Mutating a minibinder against a RecO N-terminal domain-containing protein

The target is the DNA replication/recombination mediator RecO N-terminal domain-containing protein from Flavobacteriales bacterium.

Target sequence: MFTTTSGIVLKTYPFRDNKIIAKVYTEQCGLMSFIIQKNKSQSILSELLTIAEITYKNSASQSLTYIKEARVEYVYKSLTTNGDKIQSAIVLCEILNKCVNETNKKLYDFIIKSFIFLDRVKAVPNGFNNFFLLRFCDIIGIKPLKDNVDNVENMVLNMTEGCFTKNNPSEKNKFLVPRKESSEIYKLSLLNFSNLSNYTMDRHLEFRVFNYLISYVSLHVADLTNLKSVKIFKELVN

Starting binder sequence: RKKRKLTPEEYVLYLRVLMKVMYSPPNEEIDEIEAKLPPKEYAKKLIERLEEHAEKNPEDAEGAEIAIEWLKDNFDID

Here is the predicted structure of the unmutated complex.
């Protein structure tokens, strides 16, 4: 029987006989690998980050799935023609490639909303990637917890415990995020898409916060310590 | 001083081709190996792949040339 799902293309590989394998995070079935032939319908899946409706024949015994047809569900306006948007998309795409697998409708909806937001904004909000990471953590159940007994200004994020804790001057624990970065992480955790554009952060602080959030996700979800995009873009920040 | 500023148009061309090459690796095994390389060594592999990409995809040749030049300058690659 044929099944139809929405999905977003996260990676492609060449395959024998002028075919492509597209790795697609789908709404209904999580991460799937589709074999793409060069025809009008299927060729849209050869483009990274394409948001498409995909019709395929279900085969329970196969890890690779041939498709009947695909159609674009969302046409990007400026995502691929604005350098800052492309750079953010590259980083987010790599994070997703390492972190997503199982079906999660809330996560799928957030991913789609995030790329549509990125496409539609006039300028990429300062801290957008950090916002994305924190909301990702929230959705999968590892959002840093705050004990409401202490003043936020005196707290630091303990990455292994997944919570904000009292700042200890003898800071020898490498899993404690310094106070300045911890404060920004807490502020980011309170944002939503409607107020994110009003948020500002120094560019160097933004990168330091990003590295701490990468470490946090690496401790709890998947190893992100060797992101290829970060290796290439790190020199641009500094 | 080898650094030049890319125009917004050049920046877009560079990033689009770079994204294609980074997210269309030859296979999953090579993709994982490259993730473990030091930054300069990964940049060298990207330069090789950009050269191959440009040969097979003439429409991306300008973006690939920009990306190669930028990678060489930023990572001190001859």
């Amino acid at each position: 029987m044929f099944t139809t799902t929405s999905g977003i293309v996260l990676k492609t590989y060449p395959f024998r006989d002028n075919k492509i394998i597209a790795k697609v995070y789908t709404e209904q079935c999580g991460l799937m690998s589709f074999i793409i032939q060069k025809n009008k319908s299927q060729s849209i899946l050869s483009e990274l980050l394409t948001i498409a409706e995909i019709t395929y024949k279900n085969s329970a015994s196969q890890s690779l799935t041939y498709i009947k047809e695909a159609r674009v569900e969302y046409v990007y306006k400026s995502l691929t023609t604005n350098g800052d948007k492309i750079q953010s998309a590259i980083v987010l795409c790599e994070i997703l490639n390492k972190c997503v697998n199982e079906t999660n409708k809330k996560l799928y909806d957030f991913i789609i909303k995030s790329f549509i937001f990125l496409d539609r904004v006039k300028a990429v909000p300062n801290g957008f990637n950090n916002f994305f990471l924190l909301r990702f953590c929230d959705i999968i159940g590892i959002k840093p917890l705050k004990d409401n007994v202490d003043n936020v200004e005196n707290m630091v994020l303990n990455m292994t415990e997944g919570c904000f804790t009292k700042n200890n001057p003898s800071e020898k624990n490498k899993f404690l995020v310094p106070r300045k970065e911890s404060s920004e992480i807490y502020k980011l955790s309170l944002l939503n898409f409607s107020n994110l554009s009003n948020y500002t952060m120094d560019r160097h602080l933004e990168f330091r916060v990003f590295n701490y959030l990468i470490s946090y996700v690496s401790l709890h979800v998947a190893d992100l310590t060797n992101l290829k995009s970060v290796k290439i873009f790190k020199e641009l920040v500094n | 001083r080898k650094k030049r500023k890319l125009t917004p148009e050049e920046y877009v061309l560079y990033l689009r081709v770079l994204m294609k090459v980074m997210y269309s690796p030859p296979n999953e095994e090579i993709d994982e190996i490259e993730a473990k390389l030091p930054p300069k060594e990964y940049a060298k592999k990207l330069i090789e792949r950009l050269e191959e990409h440009a040969e097979k995809n003439p429409e991306d040749a300008e973006g690939a040339e920009i990306a190669i030049e930028w990678l060489k300058d930023n990572f001190d690659i001859d």

All structures and binding effects here come from computation, and none has been measured.

Step 1. L15E changes a leucine in the binder's first helix that rests against target Gly83, Ile86 and Phe233. Carrying L15E, the binder is predicted to bind less well than the parent sequence, which is retained. Glu15 keeps those neighbours and reaches target Gln87, while binder Tyr23 gains a hydrogen bond to target Glu94. The likely cost is a carboxylate shielded from water in a largely nonpolar site, with no positive partner.

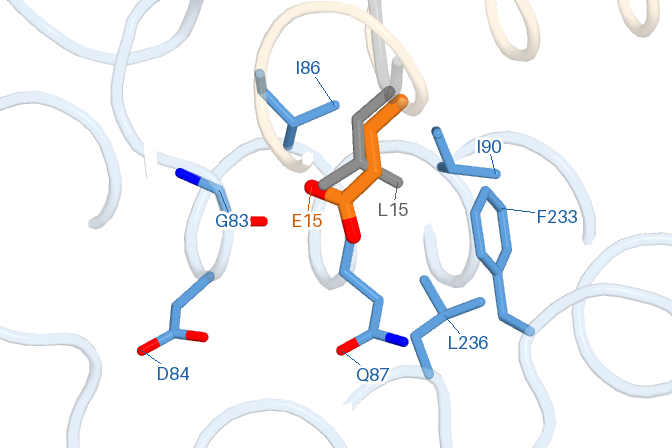
L15E near target Gly83, Ile86, Gln87 and Phe233, with the old side chain gray, the new one orange and target residues blue. The close-ups each come from a single predicted structure, whose polar contacts are dashed; the discussion ignores those that don't recur across predictions.

Step 2. L15V puts a smaller, branched side chain on the same Gly83, Ile86 and Phe233 patch of the target. With L15V in place, predicted binding stays level, and the parent sequence stands. Val15 touches the same residues. Binder Met19 gains contact with target Ile86 and Tyr23 gains a backbone hydrogen bond to target Thr12, while Arg16 loses its packing against target Thr80. Nonpolar character seems to matter more here than exact size.

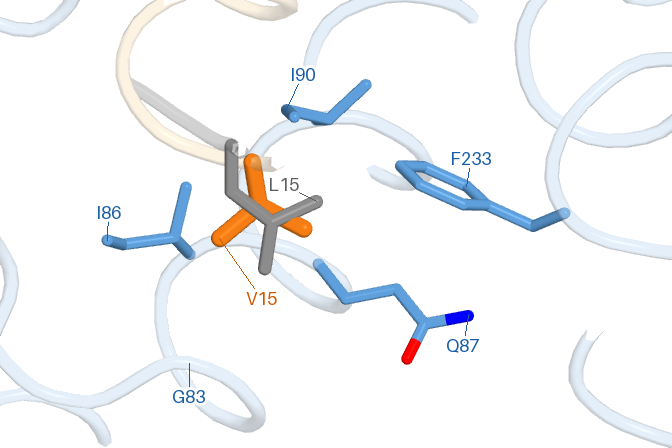
L15V beside target Gly83, Ile86 and Phe233.

Step 3. L37F alters a binder loop residue whose backbone hydrogen-bonds to target Lys231. For the L37F variant, binding probably deteriorates sharply, and the mutation is dropped. No reliable bound arrangement emerges, so there are no new contacts to read. The large ring may distort the loop or the binder's own packing, though this is conjecture.

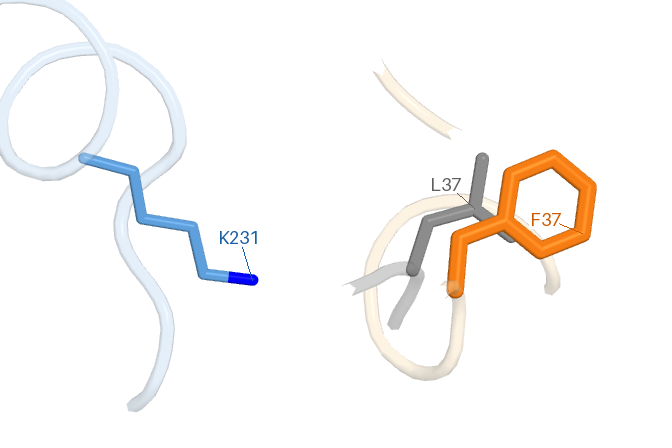
L37F with target Lys231.

Step 4. L37I replaces the same loop leucine, backbone-bonded to target Lys231, with its isomer. The predicted annotation for L37I is affinity-neutral, so Leu37 stays. Ile37 preserves the hydrogen bond, although binder Arg16 stops packing against target Thr80. Together with step 3, this suggests that the loop accommodates a leucine-sized aliphatic group more easily than an aromatic ring.

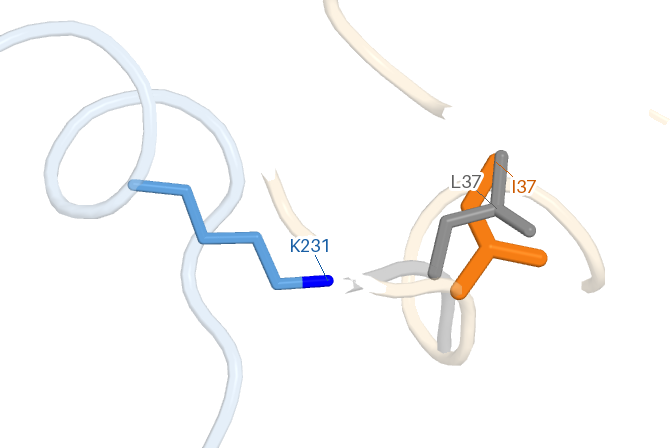
L37I with target Lys231.

Step 5. Y11R changes a tyrosine in the binder's first helix that lies against target Gly83 and hydrogen-bonds to Gln87. The Y11R variant is expected to bind the target more tightly, and it becomes the parent sequence. Arg11 keeps both interactions and adds a salt bridge to target Asp84. That pairing probably explains the gain: arginine's long chain can cover the glycine while its guanidinium offers a positive charge that tyrosine lacks.

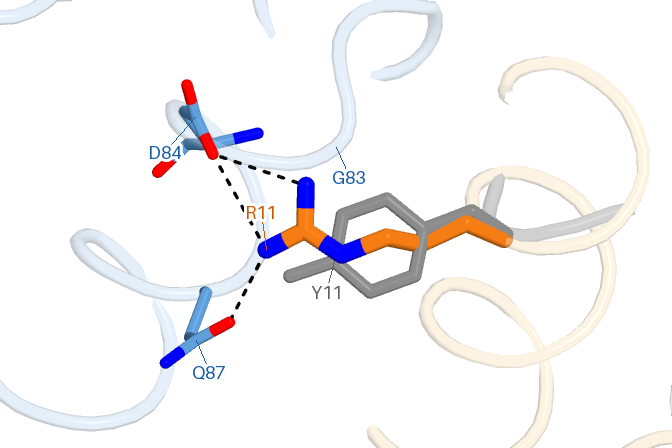
Y11R beside target Gly83, Asp84 and Gln87.

Step 6. K2E reverses a charge in the binder's N-terminal loop, where Lys2 has no lasting contact with the target. The computed binding call for K2E is unchanged relative to the parent sequence, and the mutation is set aside. Glu2 also stays clear of the target, probably too far away for its charge to matter.

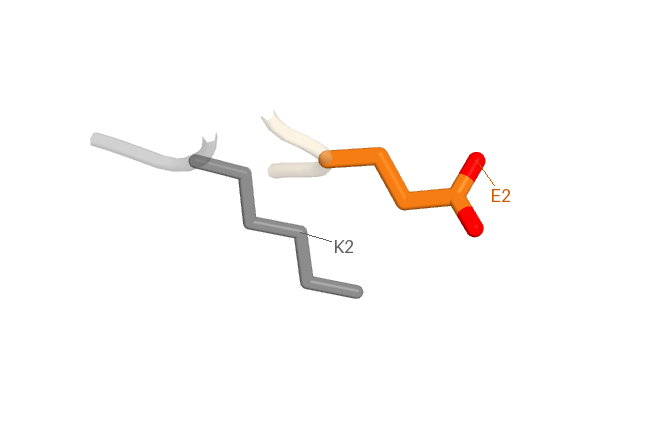
K2E, with no target residue near enough to draw.

Step 7. K45R exchanges positive side chains in the binder's third helix, at a position that does not engage the target. Carrying K45R, the binder is predicted to be unchanged in binding, so Lys45 remains. Arg45 finds no partner either. Binder Asp31 gains packing with target Lys11 and a hydrogen bond to Tyr13, while binder Ala35 loses touch with target Lys228, with no evident net effect.

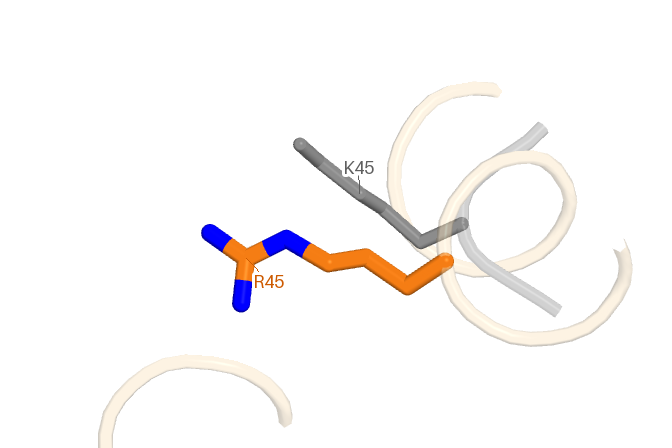
K45R, with no target residue in drawing range.

Step 8. E59K reverses the charge of a glutamate in the binder's fourth helix that lies outside the interface. With E59K in place, modelled binding holds level, and the parent sequence is kept. Lys59 makes no persistent target contact. As at position 2, a charge without a nearby partner appears to contribute little.

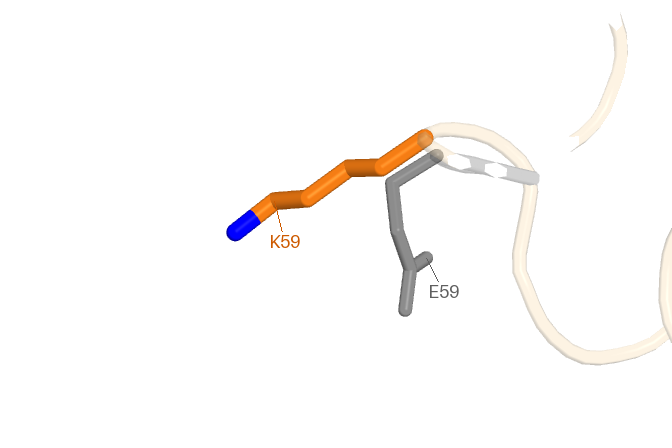
E59K, with no target residue close enough to show.

Step 9. P38S replaces the binder loop proline next to Leu37, which has no stable target contact. For the P38S variant, binding probably persists unchanged, and Pro38 is retained. Ser38 also stays off the target, and binder Ala35 slips away from target Lys228. The rigidity of proline seems dispensable here.

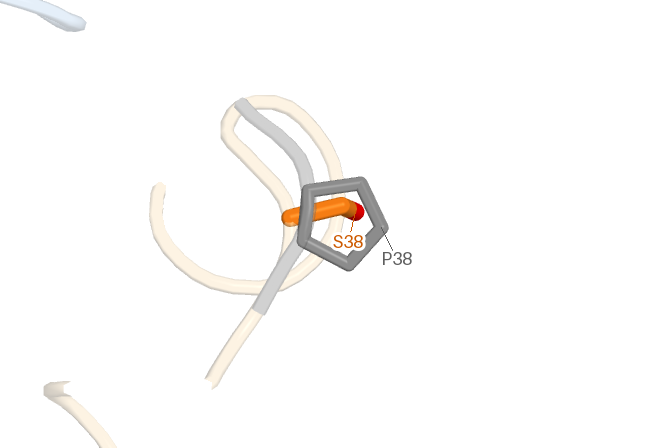
P38S, with no target residue near enough to draw.

Step 10. I33E introduces a charge in the binder's second helix, where Ile33 does not hold any contact with the target. The computed annotation for I33E is affinity-neutral, and it is not carried forward. Glu33 remains outside the interface, which may be why a nonpolar-to-acidic swap is tolerated here and costly at position 15.

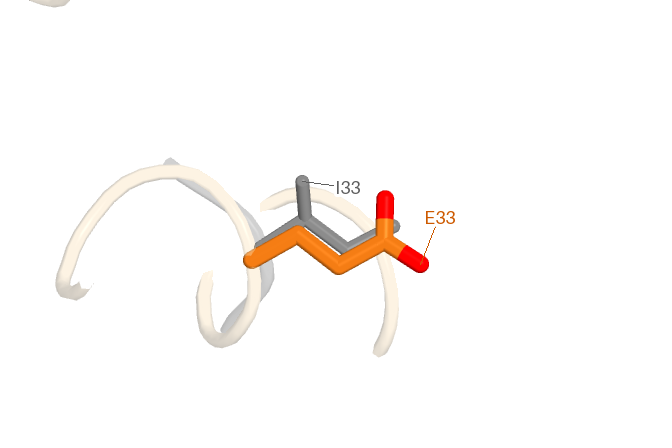
I33E, with no target residue in drawing range.

Step 11. Y42T shortens a tyrosine in the binder's third helix that leans on target Lys228 and Ile232. The Y42T variant is expected to bind the target as before, so the parent sequence stands. Thr42 keeps Lys228 but loses Ile232. Binder Glu34 forms a salt bridge with Lys228, while binder Arg49 comes close to that same positive charge. These attractive and repulsive changes may roughly cancel.

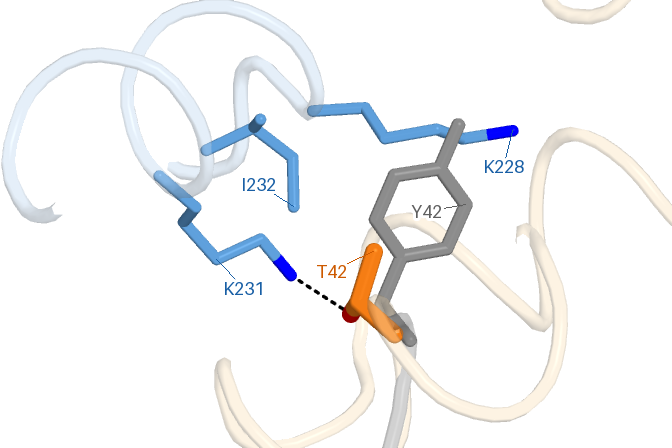
Y42T near target Lys228, Lys231 and Ile232.

Step 12. E34V removes an acid in the binder's second helix that only grazes target Lys228 and Lys231. The predicted binding call for E34V is unchanged, and Glu34 stays. Val34 has no sustained target contact. The glutamate's loose approach to the lysines is probably worth little in the parent sequence.

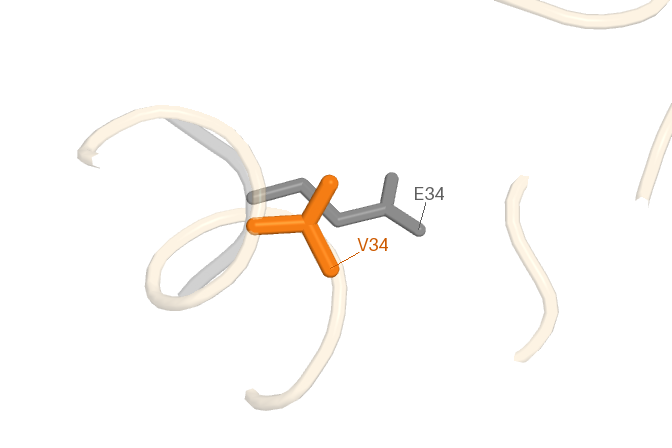
E34V, with no target residue close enough to show.

Step 13. R16G removes a side chain from the binder's first helix, where Arg16 hydrogen-bonds to the backbone of target Thr80. Carrying R16G, the binder is modelled as unchanged in binding, and the mutation is not adopted. Gly16 just brushes target Ile86, and binder Ala35 loses contact with target Lys228. The lost hydrogen bond may be one that water readily replaces.

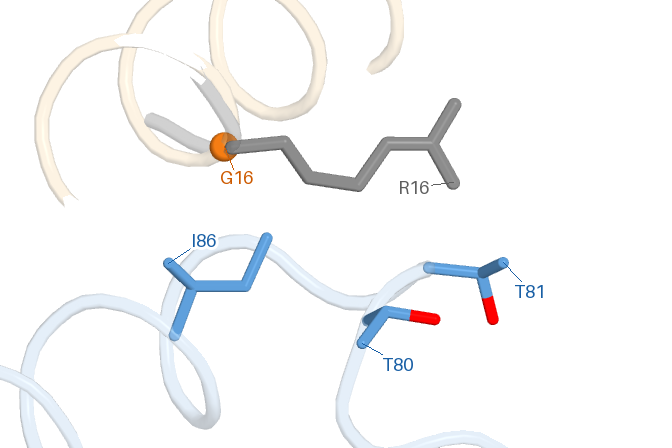
R16G near target Thr80, Thr81 and Ile86.

Step 14. L18E places an acid in the binder's first helix, where Leu18 touches target Phe233. With L18E in place, predicted binding stays level, and Leu18 is kept. Glu18 still meets Phe233. Binder Met22 gains a backbone hydrogen bond to target Lys228, and Tyr42 reaches target Lys231. Binder Tyr23 loses its main-chain bond with target Thr12 and its contact with Cys93, and Pro25 leaves target Lys11. Position 18 may be less enclosed than position 15, leaving the carboxylate access to water.

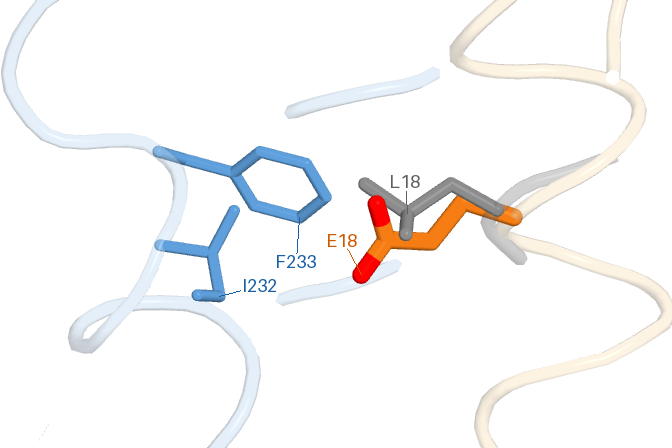
L18E beside target Ile232 and Phe233.

Step 15. P39Q changes the proline at the start of the binder's third helix, which sits against target Lys231. For the P39Q variant, binding probably remains the same, so the parent sequence is retained. Gln39 maintains that contact, while binder Ala35 loses target Lys228. The contact with Lys231 apparently does not require the proline ring.

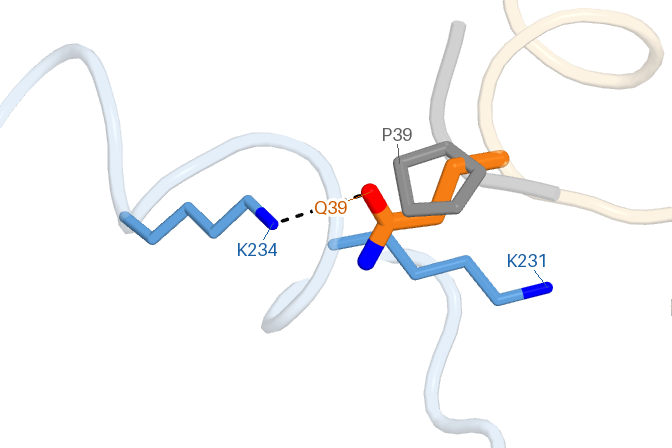
P39Q near target Lys231 and Lys234.

Step 16. M22I substitutes a branched residue for a methionine in the binder's first helix that touches target Ile90, Lys228 and Ser229. The predicted annotation for M22I is affinity-neutral, and Met22 remains. The shorter Ile22 only skims Ile90 and Lys228, and binder Arg16 loses its hydrogen bond to the target Thr80 backbone. The thinner contacts do not explain why the prediction holds.

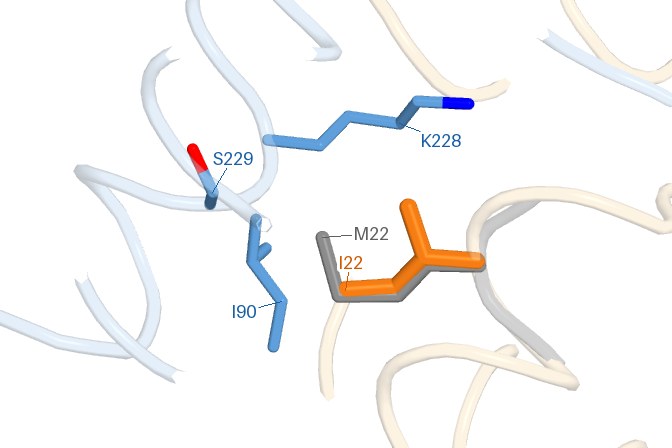
M22I near target Ile90, Lys228 and Ser229.

Step 17. Y23L changes the tyrosine at the end of the binder's first helix. Tyr23 touches target Leu48, Ile90, Cys93 and Glu94, hydrogen-bonds to the backbone of Ile90 and Glu94, and shares a main-chain hydrogen bond with target Thr12. The Y23L variant is predicted to bind the target more tightly, and it becomes the parent sequence. Leu23 keeps Thr12, Leu48 and Cys93 but gives up Ile90 and Glu94, and binder Met19 loses target Leu48. These losses do not account for the improvement. Possibly leucine fits the nonpolar site with less strain and avoids burying a hydroxyl.

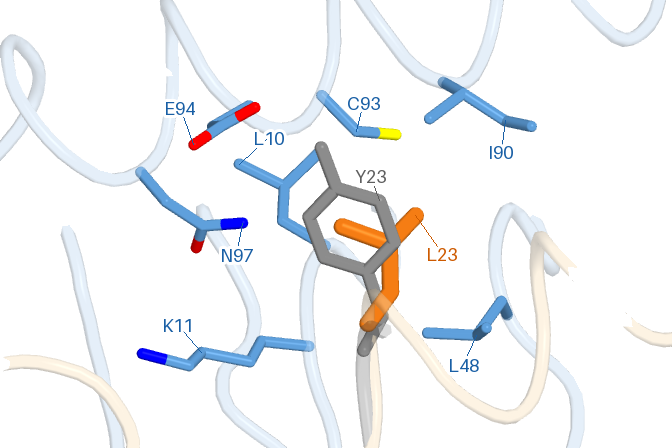
Y23L among target Leu48, Ile90, Cys93 and Glu94.

Step 18. E28D shortens an acid in the binder's second helix that forms salt bridges with target Lys11 and Lys23 and lies against Tyr13. The computed binding call for E28D is unchanged relative to the parent sequence, so Glu28 stays. Asp28 preserves these interactions and adds a hydrogen bond to Tyr13. Either acid seems able to satisfy the lysines.

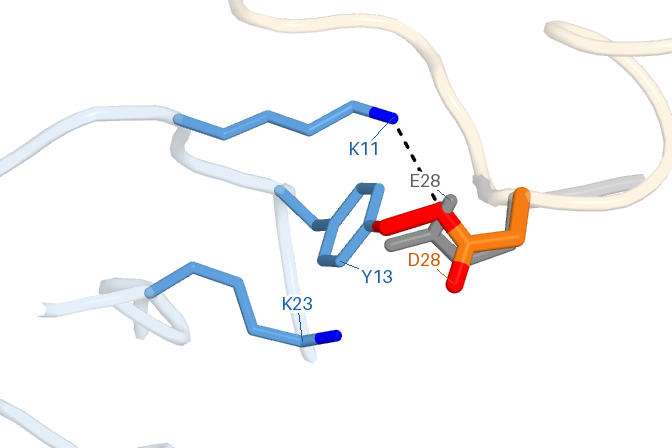
E28D beside target Lys11, Tyr13 and Lys23.

The best design carries Y11R and Y23L and is predicted to bind far better than the starting binder, with a confidently modelled interface.

Final binder sequence: RKKRKLTPEERVLYLRVLMKVMLSPPNEEIDEIEAKLPPKEYAKKLIERLEEHAEKNPEDAEGAEIAIEWLKDNFDID

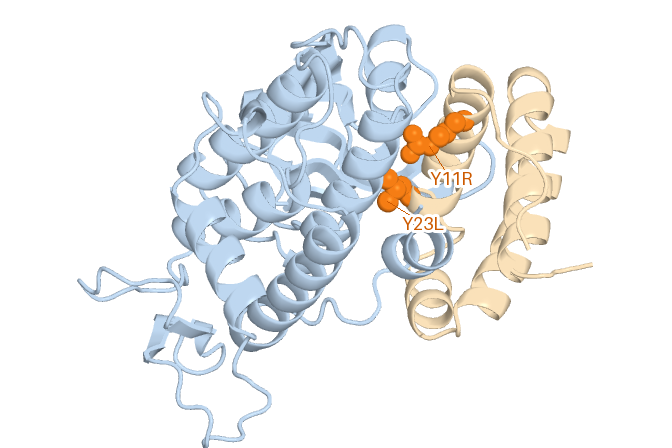
The final complex, with the target pale blue, the binder pale orange and the side chains changed by Y11R and Y23L as orange spheres.

The predictions favor a first helix that presents nonpolar side chains to the target's helical surface, with a positive charge at one end. Binder position 11 does better with arginine than tyrosine, pairing with target Asp84 while holding Gly83 and Gln87. Position 15 suits leucine or valine against target Gly83, Ile86 and Phe233. Position 23 does better with leucine against target Leu48 and Cys93, even though tyrosine touches more of the target.

Around these, the modelled interface uses binder Glu28 and Asp31 to meet target Lys11, Lys23 and Lys228, and either acid serves at position 28. The backbone at position 37 holds target Lys231, with leucine or isoleucine as its side chain. Binder Met19 covers target Ile86 and Ile90, and Leu46, Trp70, Leu71 and Phe75 gather around target Ile232, although none of these binder residues is tested by mutation.

The predictions argue against an acid at binder position 15 and, most strongly, against phenylalanine at 37. The substitutions tried at contact positions 16, 18, 22, 39 and 42, and at positions off the interface, make little difference. What the predictions favor is a well-placed complementary charge and aliphatic side chains that fit their sites, more than the sheer extent of contact.